# Designing a nanobody against a DUF4406 domain-containing protein

The target, a DUF4406 domain-containing protein from Eubacteriales: MTQTKGVVYLAGPISSNLDGYQREFSIARELVRGAGYTTVDSTFLPLGLKENDYMRISLAVLEAADTVVALKGWTHSQGAQIEWAYAQRTGKRRLTLAQFCEENNILNAPEDTEVGKREKAG

The starting nanobody, numbered sequentially along the chain: QVKLEESGGGLVQAGGSLRLSCAASGSTSRASVTGWFRQAPGKEREFVADILNVKNTPYYADSVKGRFTIYRDNYKNTVYLQMNSLKPEDTAVYYCNARDIIREIDYWGQGTQVTVSS

Predicted complex (target, then binder):
């Protein structure tokens, strides 16, 4: 039985970043799940739904989360801004991905450790 | 003082192989994600592949899965893109991108030309 630290909703641009959003969400999922959380987001929805239905479904998914983590570019995404504001109004915790990573001490590349800093010249 | 240096581009026949290198120095050594984008004439820059440094987790665009392999040499602070089974559609300028997620900074290389002839 796996218990997690909680449920994190990932909020980020999709329609304004159709060629890149899958990568952005994949990075965030890896990092947030690696810290011991469950992640949810709306990237499972197919293209072609009405905008109001995307928003309605996304907010329903967000309701399942304790925390919203905002991804790169979220301040230029109307949907992500709405999710962020909804999270604020409903008492959910809100972080950017950068803040989440810093708080959880993840993203320590090997060369950023004491051993990595002694790397051989070359 | 902050540099990403790409190398390994060139001209190759369809079906051939090339390996791109991206060496990071200075602040780019703190990057959380390093990878490659490409831009063909008249098109927007598109994602190719990247690698999440903390777990060496690769991610690929659908158009290159199975043909391209990205990997990191932590000792040299260098990321490689092995490009096999190249197609004319792969012709583009390839740009290295290094992202420091905590500091919210992106670094870009100058680009290296890859040309795949029929």
């Amino acid at each position: 039985m796996t218990q997690t630290k909680g449920v994190v909703y990932l909020a980020g641009p999709i329609s304004s970043n159709l060629d890149g959003y899958q990568r952005e969400f994949s990075i965030a999922r890896e990092l947030v799940r690696g810290a011991g959380y469950t992640t949810v987001d709306s990237t499972f929805l197919p293209l072609g739904l009405k905008e109001n239905d995307y928003m309605r479904i996304s907010l329903a998914v967000l309701e399942a989360a304790d925390t919203v983590v905002a991804l790169k570019g979220w301040t230029h995404s109307q949907g992500a801004q709405i999710e962020w504001a909804y999270a604020q109004r409903t008492g959910k915790r809100r972080l950017t991905l950068a803040q989440f990573c810093e708080e959880n001490n993840i993203l320590n590349a090997p060369e950023d450790t004491e051993v990595g800093k002694r790397e051989k010249a070359g | 003082q902050v540099k990403l240096e790409e190398s390994g581009g060139g001209l190759v026949q369809a079906g051939g192989s090339l390996r791109l290198s991206c060496a990071a120095s200075g602040s780019t050594s703190r990057a959380s994600v390093t990878g490659w984008f490409r831009q063909a004439p008249g098109k927007e820059r598109e994602f190719v592949a990247d690698i999440l440094n903390v777990k060496n987790t690769p991610y690929y665009a659908d158009s290159v899965k199975g043909r391209f392999t990205i990997y990191r040499d932590n000792y040299k602070n260098t990321v490689y893109l092995q490009m096999n089974s190249l197609k004319p559609e792969d012709t583009a300028v390839y740009y290295c991108n290094a992202r420091d997620i905590i500091r919210e900074i992106d670094y870009w290389g100058q680009g290296t030309q890859v040309t795949v002839s029929s």

None of these binders was made or tested; all structures and binding effects are predictions.

1. The starting design was the first baseline, the running best against which each mutant was compared. Thr57Val changed a binder CDR2 residue that lay against target Glu30 and hydrogen-bonded to it. Predicted binding was preserved, and the baseline stayed. Valine, similar in shape but lacking the hydroxyl, kept only the packing, suggesting that this hydrogen bond was dispensable.

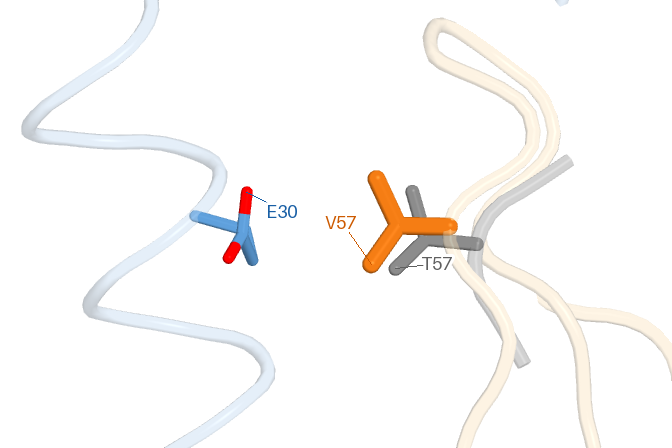
Thr57Val beside target Glu30, with the old side chain gray, the new one orange and target residues blue. Each close-up shows one of several predicted models, with close polar atoms joined by dashes; the text follows the consensus of the predictions, so the two can differ.

2. Lys55Ser shortened a CDR2 side chain that only grazed target Glu30 and Gly34. Our model estimated that the change boosted binding, and it was carried forward. Serine still brushed Glu30, while elsewhere binder Glu44 no longer sat close to the like-charged target Asp19. That relief may have helped, but the local contacts did not explain the gain.

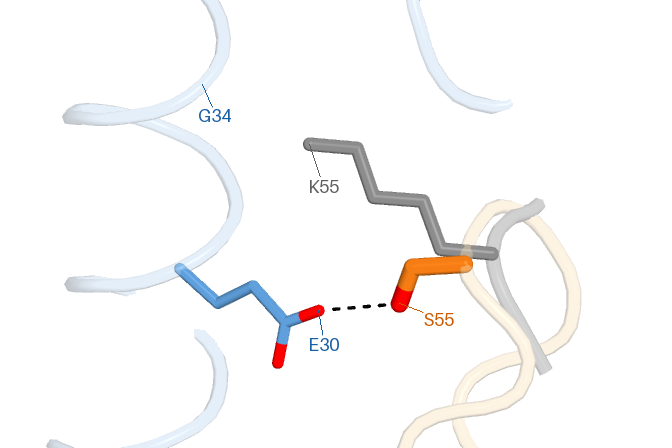
Lys55Ser with target Glu30 and Gly34.

3. Arg99Leu removed a CDR3 charge that formed a salt bridge with target Glu24 and lay near the positive target Lys72. The change probably left the binder holding the target far less tightly, and it was dropped. The mutant could not be placed reliably on the target. Leucine can pair with neither charged neighbor, so it may have been a poor match for this polar patch.

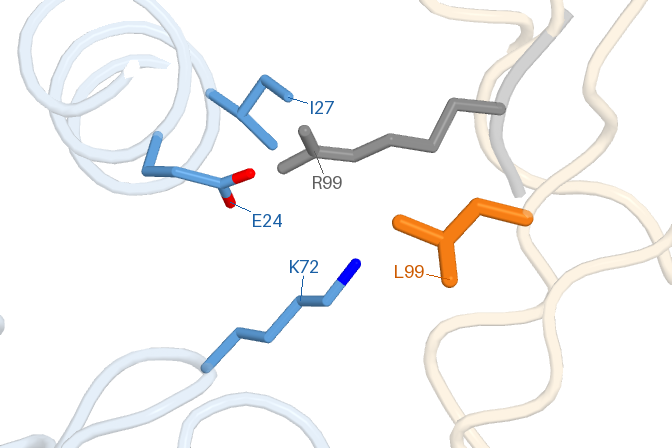
Arg99Leu with target Glu24, Ile27 and Lys72.

4. Ile101Ser altered a CDR3 residue that rested on Leu97 in a target helix. Predicted binding was greatly diminished, so the baseline stood. Again no dependable pose emerged. A small polar serine presumably could not replace isoleucine's hydrophobic contact.

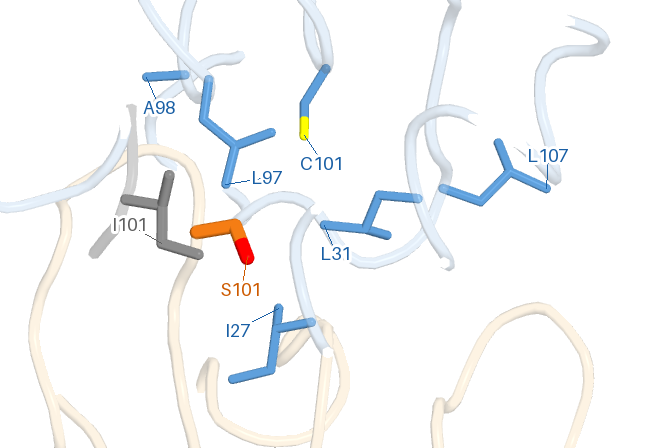
Ile101Ser with nearby target residues, including Leu97 and Leu107.

5. Ser29Gly and Asp50Leu came together. Ser29, in CDR1, had no consistent target contact, whereas Asp50, in CDR2, lay against target Arg23 and formed a salt bridge with it. Our model estimated that the pair sharply weakened binding, and neither was kept. The binder adopted a different pose, with Leu50 skimming target Glu30 and Leu31 and Gly29 still making no lasting contact. Losing the salt bridge was a plausible cause, although the changes were not tried separately.

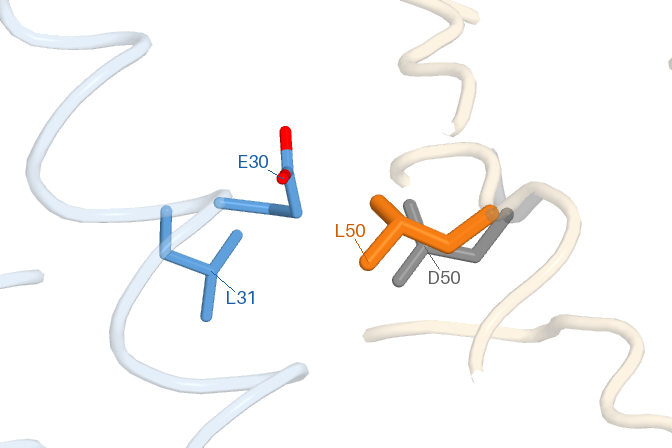
Asp50Leu with target Glu30 and Leu31, the old binder laid onto the new pose.

6. Leu52Phe enlarged a CDR2 residue seated on Glu30 and Leu31 of a target helix. The mutant probably bound much less tightly and was discarded. Phenylalanine kept both contacts and also reached target Ile27, so lost contacts could not account for the result. The rigid ring may have fitted this surface less well than leucine.

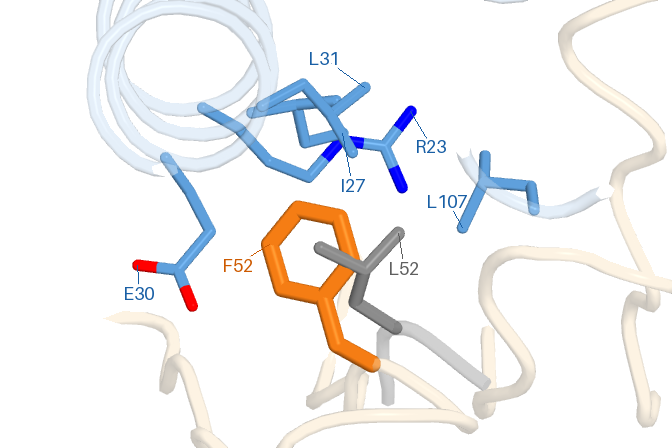
Leu52Phe with nearby target residues, including Ile27, Glu30 and Leu31.

7. Asp50Glu lengthened the acid paired with target Arg23, while Ile102Leu reshaped a CDR3 residue touching target Cys101, Glu102 and Leu107. Predicted binding was enhanced, and the double mutant became the baseline. Both residues kept their partners, although Glu50 also came near the like-charged target Glu24. The pose shifted, and binder Tyr59 gained packing on target Ile27 and a hydrogen bond to target Glu30. Better seating may explain the gain, but neither change could be credited alone.

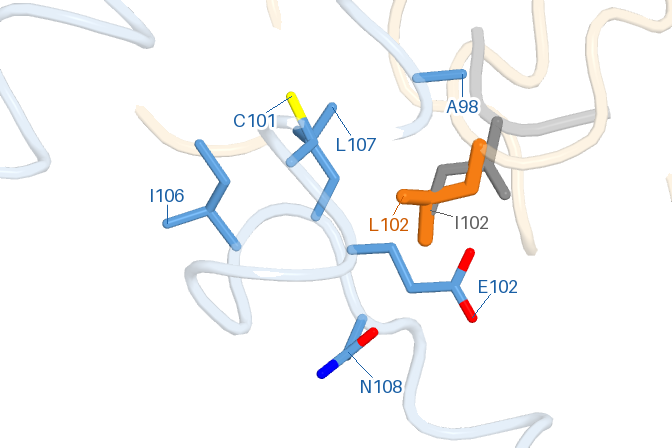
Ile102Leu with nearby target residues, including Cys101, Glu102 and Leu107.

8. Arg99Glu reversed the charge of the CDR3 residue that bridged to target Glu24 and sat near target Arg23 and Lys72. Our model estimated a large loss of binding, and the baseline was retained. No trustworthy pose was found. Although glutamate might have suited the two positive neighbors, it gave up the Glu24 bridge, which this baseline may have depended on.

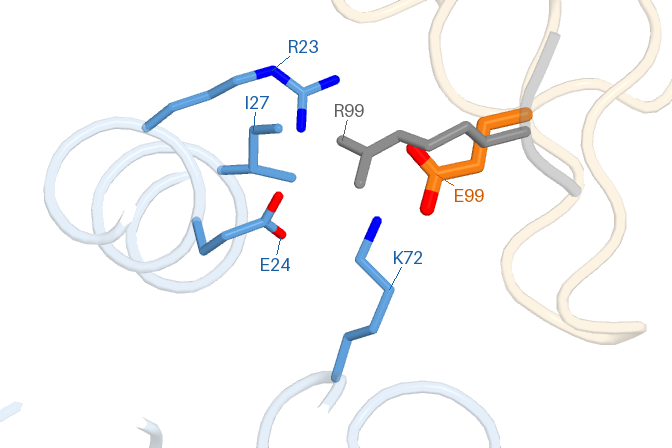
Arg99Glu with target Arg23, Glu24, Ile27 and Lys72.

9. Val33Leu extended a CDR1 side chain that packed against Ile27 on a target helix. The change probably left the binder gripping the target more tightly, and it joined the baseline. Leucine touched the same partner. Its extra reach likely filled the space against Ile27 better, improving an existing hydrophobic contact.

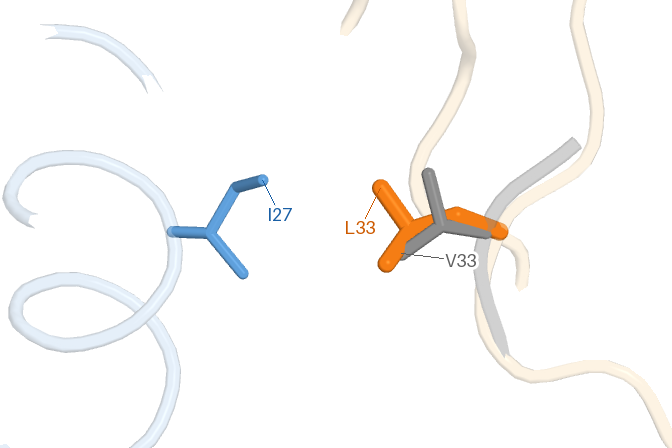
Val33Leu with target Ile27.

10. Val54Ile added a carbon to a CDR2 residue resting on Leu107 in a target loop. Predicted binding was essentially unchanged, and valine stayed. Isoleucine made the same contact, so the smaller branched side chain was apparently enough.

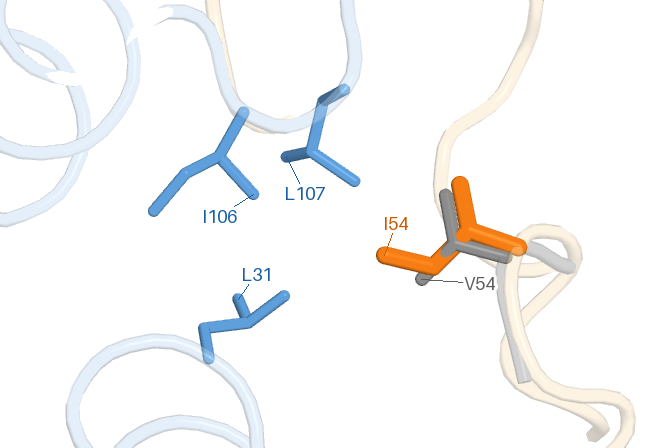
Val54Ile with target Leu31, Ile106 and Leu107.

11. Arg99Glu was tried again, now on the baseline containing Leu33, where Arg99 still bridged to target Glu24 and lay near target Lys72. Our model estimated that binding hardly changed, and arginine was retained. Glu99 formed a salt bridge with Lys72, while binder Asp106 lost its own bridge to that lysine. The baseline differed from that of mutant 8 only by Val33Leu, so firmer packing may have held the pose while the charges found new partners. The effect of a change evidently could depend on its background.

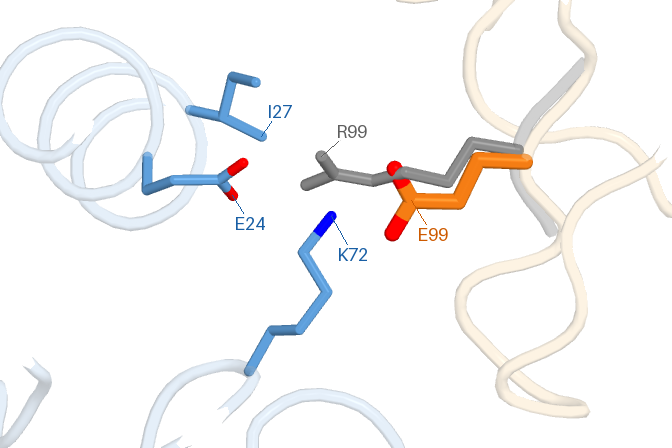
Arg99Glu with target Glu24, Ile27 and Lys72.

12. Ser55Gly and Ile101Phe were combined. In this baseline, Ser55 in CDR2 hydrogen-bonded to target Glu30, and Ile101 in CDR3 packed against target Leu97 and Leu107. The pair probably left the binder far less tightly bound, and both were dropped. Gly55 lost the hydrogen bond and scarcely met Glu30, while Phe101 kept its partners and added target Ile27 and Leu31. The missing bond, a looser loop or a crowded ring could each have contributed; this mutant could not distinguish them.

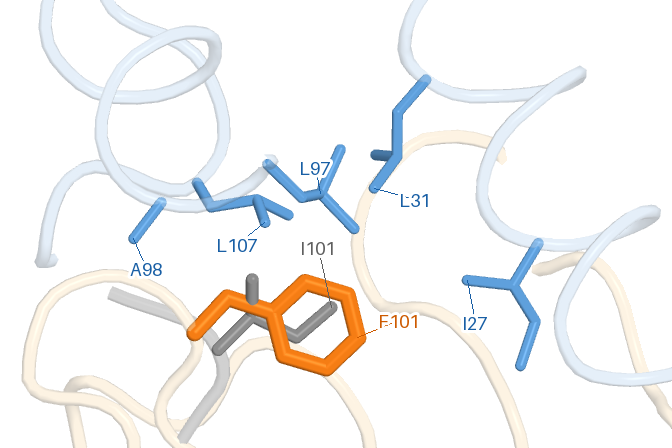
Ile101Phe with target Ile27, Leu31, Leu97, Ala98 and Leu107.

13. Thr57Ser removed a methyl group from the CDR2 residue that both packed on and hydrogen-bonded to target Glu30. Predicted binding was preserved, and the baseline stayed. Serine kept the bond but lost the packing, the reverse of valine in mutant 1. Either interaction seemed sufficient here, or neither mattered much.

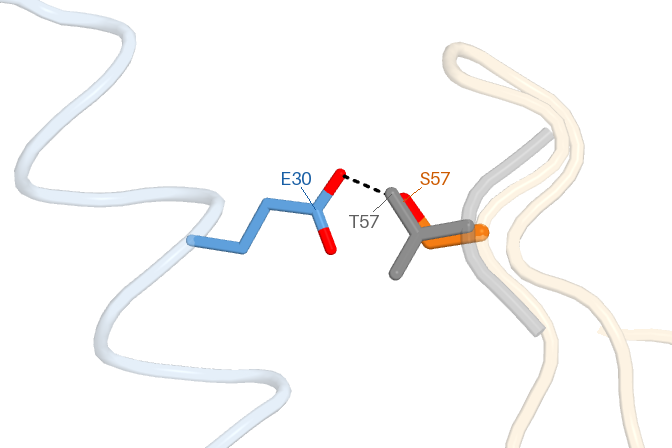
Thr57Ser with target Glu30.

14. Ser55Glu put an acid in place of the CDR2 hydroxyl bonded to target Glu30. Our model estimated that it diminished binding, and serine was kept. Glu55 lay against the like-charged Glu30, and the pose shifted. Binder Ser32 exchanged its packing on target Leu107 for hydrogen bonding to target Asn108. Binder Glu50 lost its packing on target Arg23, and binder Tyr59 its bond to Glu30. Repulsion between the acids likely unsettled the wider interface.

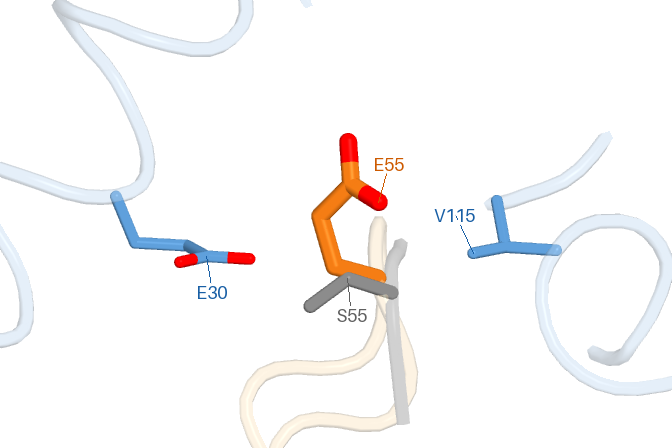
Ser55Glu with target Glu30 and Val115, the old binder laid onto the new pose.

15. Arg30Ile replaced a CDR1 residue that had no persistent contact with the target. The mutant probably bound about as tightly, and it was not adopted. Isoleucine found no steady partner either, which likely explained why such a different side chain mattered so little.

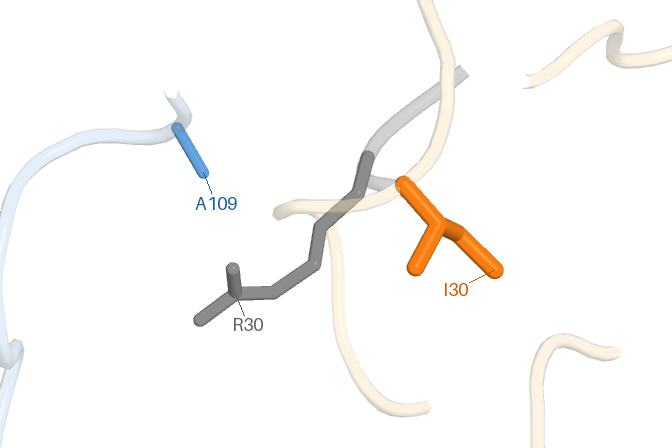
Arg30Ile with target Ala109.

16. Glu104Trp placed a bulky aromatic in CDR3, where glutamate had rested on target Ala98. Predicted binding was diminished, and the baseline stood. Tryptophan packed instead on Lys72 in a target loop. That lysine no longer lay close to binder Arg99, but it also lost its salt bridge with binder Asp106. The ring may have disrupted a charge pair without offering enough in return.

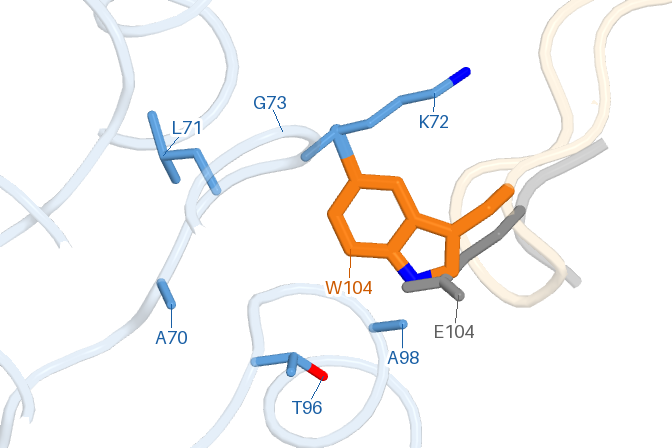
Glu104Trp with nearby target residues, including Lys72 and Ala98.

17. Asp106Glu lengthened the CDR3 acid that formed a salt bridge with target Lys72. Our model estimated that it made little difference to binding, so aspartate remained. The bridge survived, probably because the flexible lysine could reach an acid of either length.

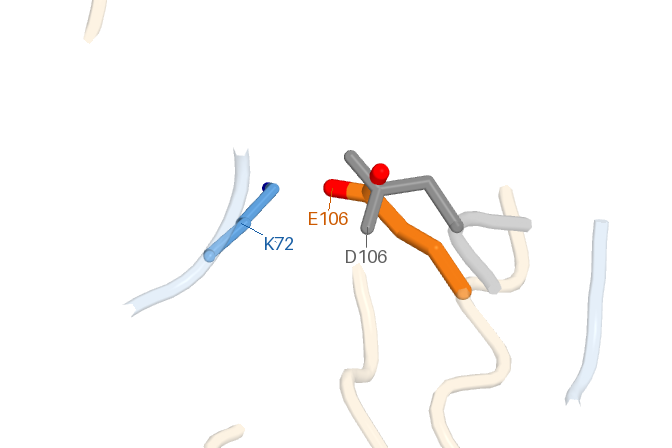
Asp106Glu with target Lys72.

The best design overall was mutant 9, which carried Val33Leu, Asp50Glu, Lys55Ser and Ile102Leu. Its interface was modelled with confidence, and its predicted binding was far better than that of the starting design.

Its sequence: QVKLEESGGGLVQAGGSLRLSCAASGSTSRASLTGWFRQAPGKEREFVAEILNVSNTPYYADSVKGRFTIYRDNYKNTVYLQMNSLKPEDTAVYYCNARDILREIDYWGQGTQVTVSS

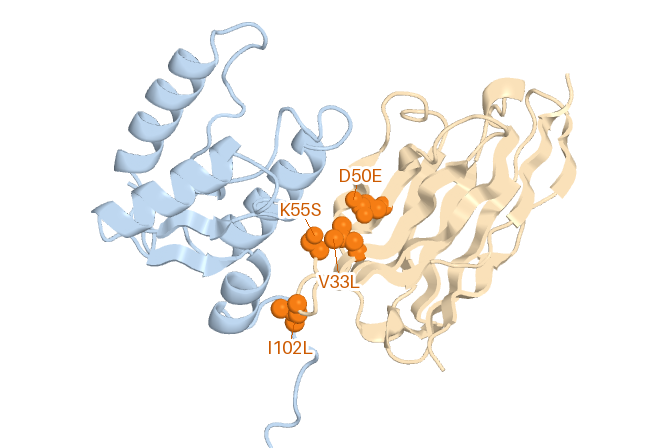
The final complex, with the target pale blue, the binder pale orange and side chains that differ from the start shown as orange spheres.

The predictions favored medium-sized aliphatic side chains over the target's hydrophobic surface: binder Leu33 on target Ile27, Leu52 on Leu31, Val54 or Ile54 on Leu107, Ile101 on Leu97 and Leu107, and Leu102 on Cys101 and Leu107. Serine at binder position 101 fared badly, as did phenylalanine at 52 and the double mutant with phenylalanine at 101. Touching more residues did not ensure a better fit.

Around that surface, the predictions favored complementary polar groups. The best design paired binder Glu50 with target Arg23, which binder Phe47 and Tyr59 also lay against. Target Lys72 accepted either acid at binder position 106. Arginine at 99, facing target Glu24, was the safest choice, since glutamate was tolerated only once Leu33 was present. Target Glu30 was best served by small neutral serine at binder position 55, with hydrogen bonds also coming from Thr57 and Tyr59, although position 57 accepted valine or serine as well. The predictions argued against an acid at 55, tryptophan at 104, leucine at 99 and, less certainly, giving up the acid at 50.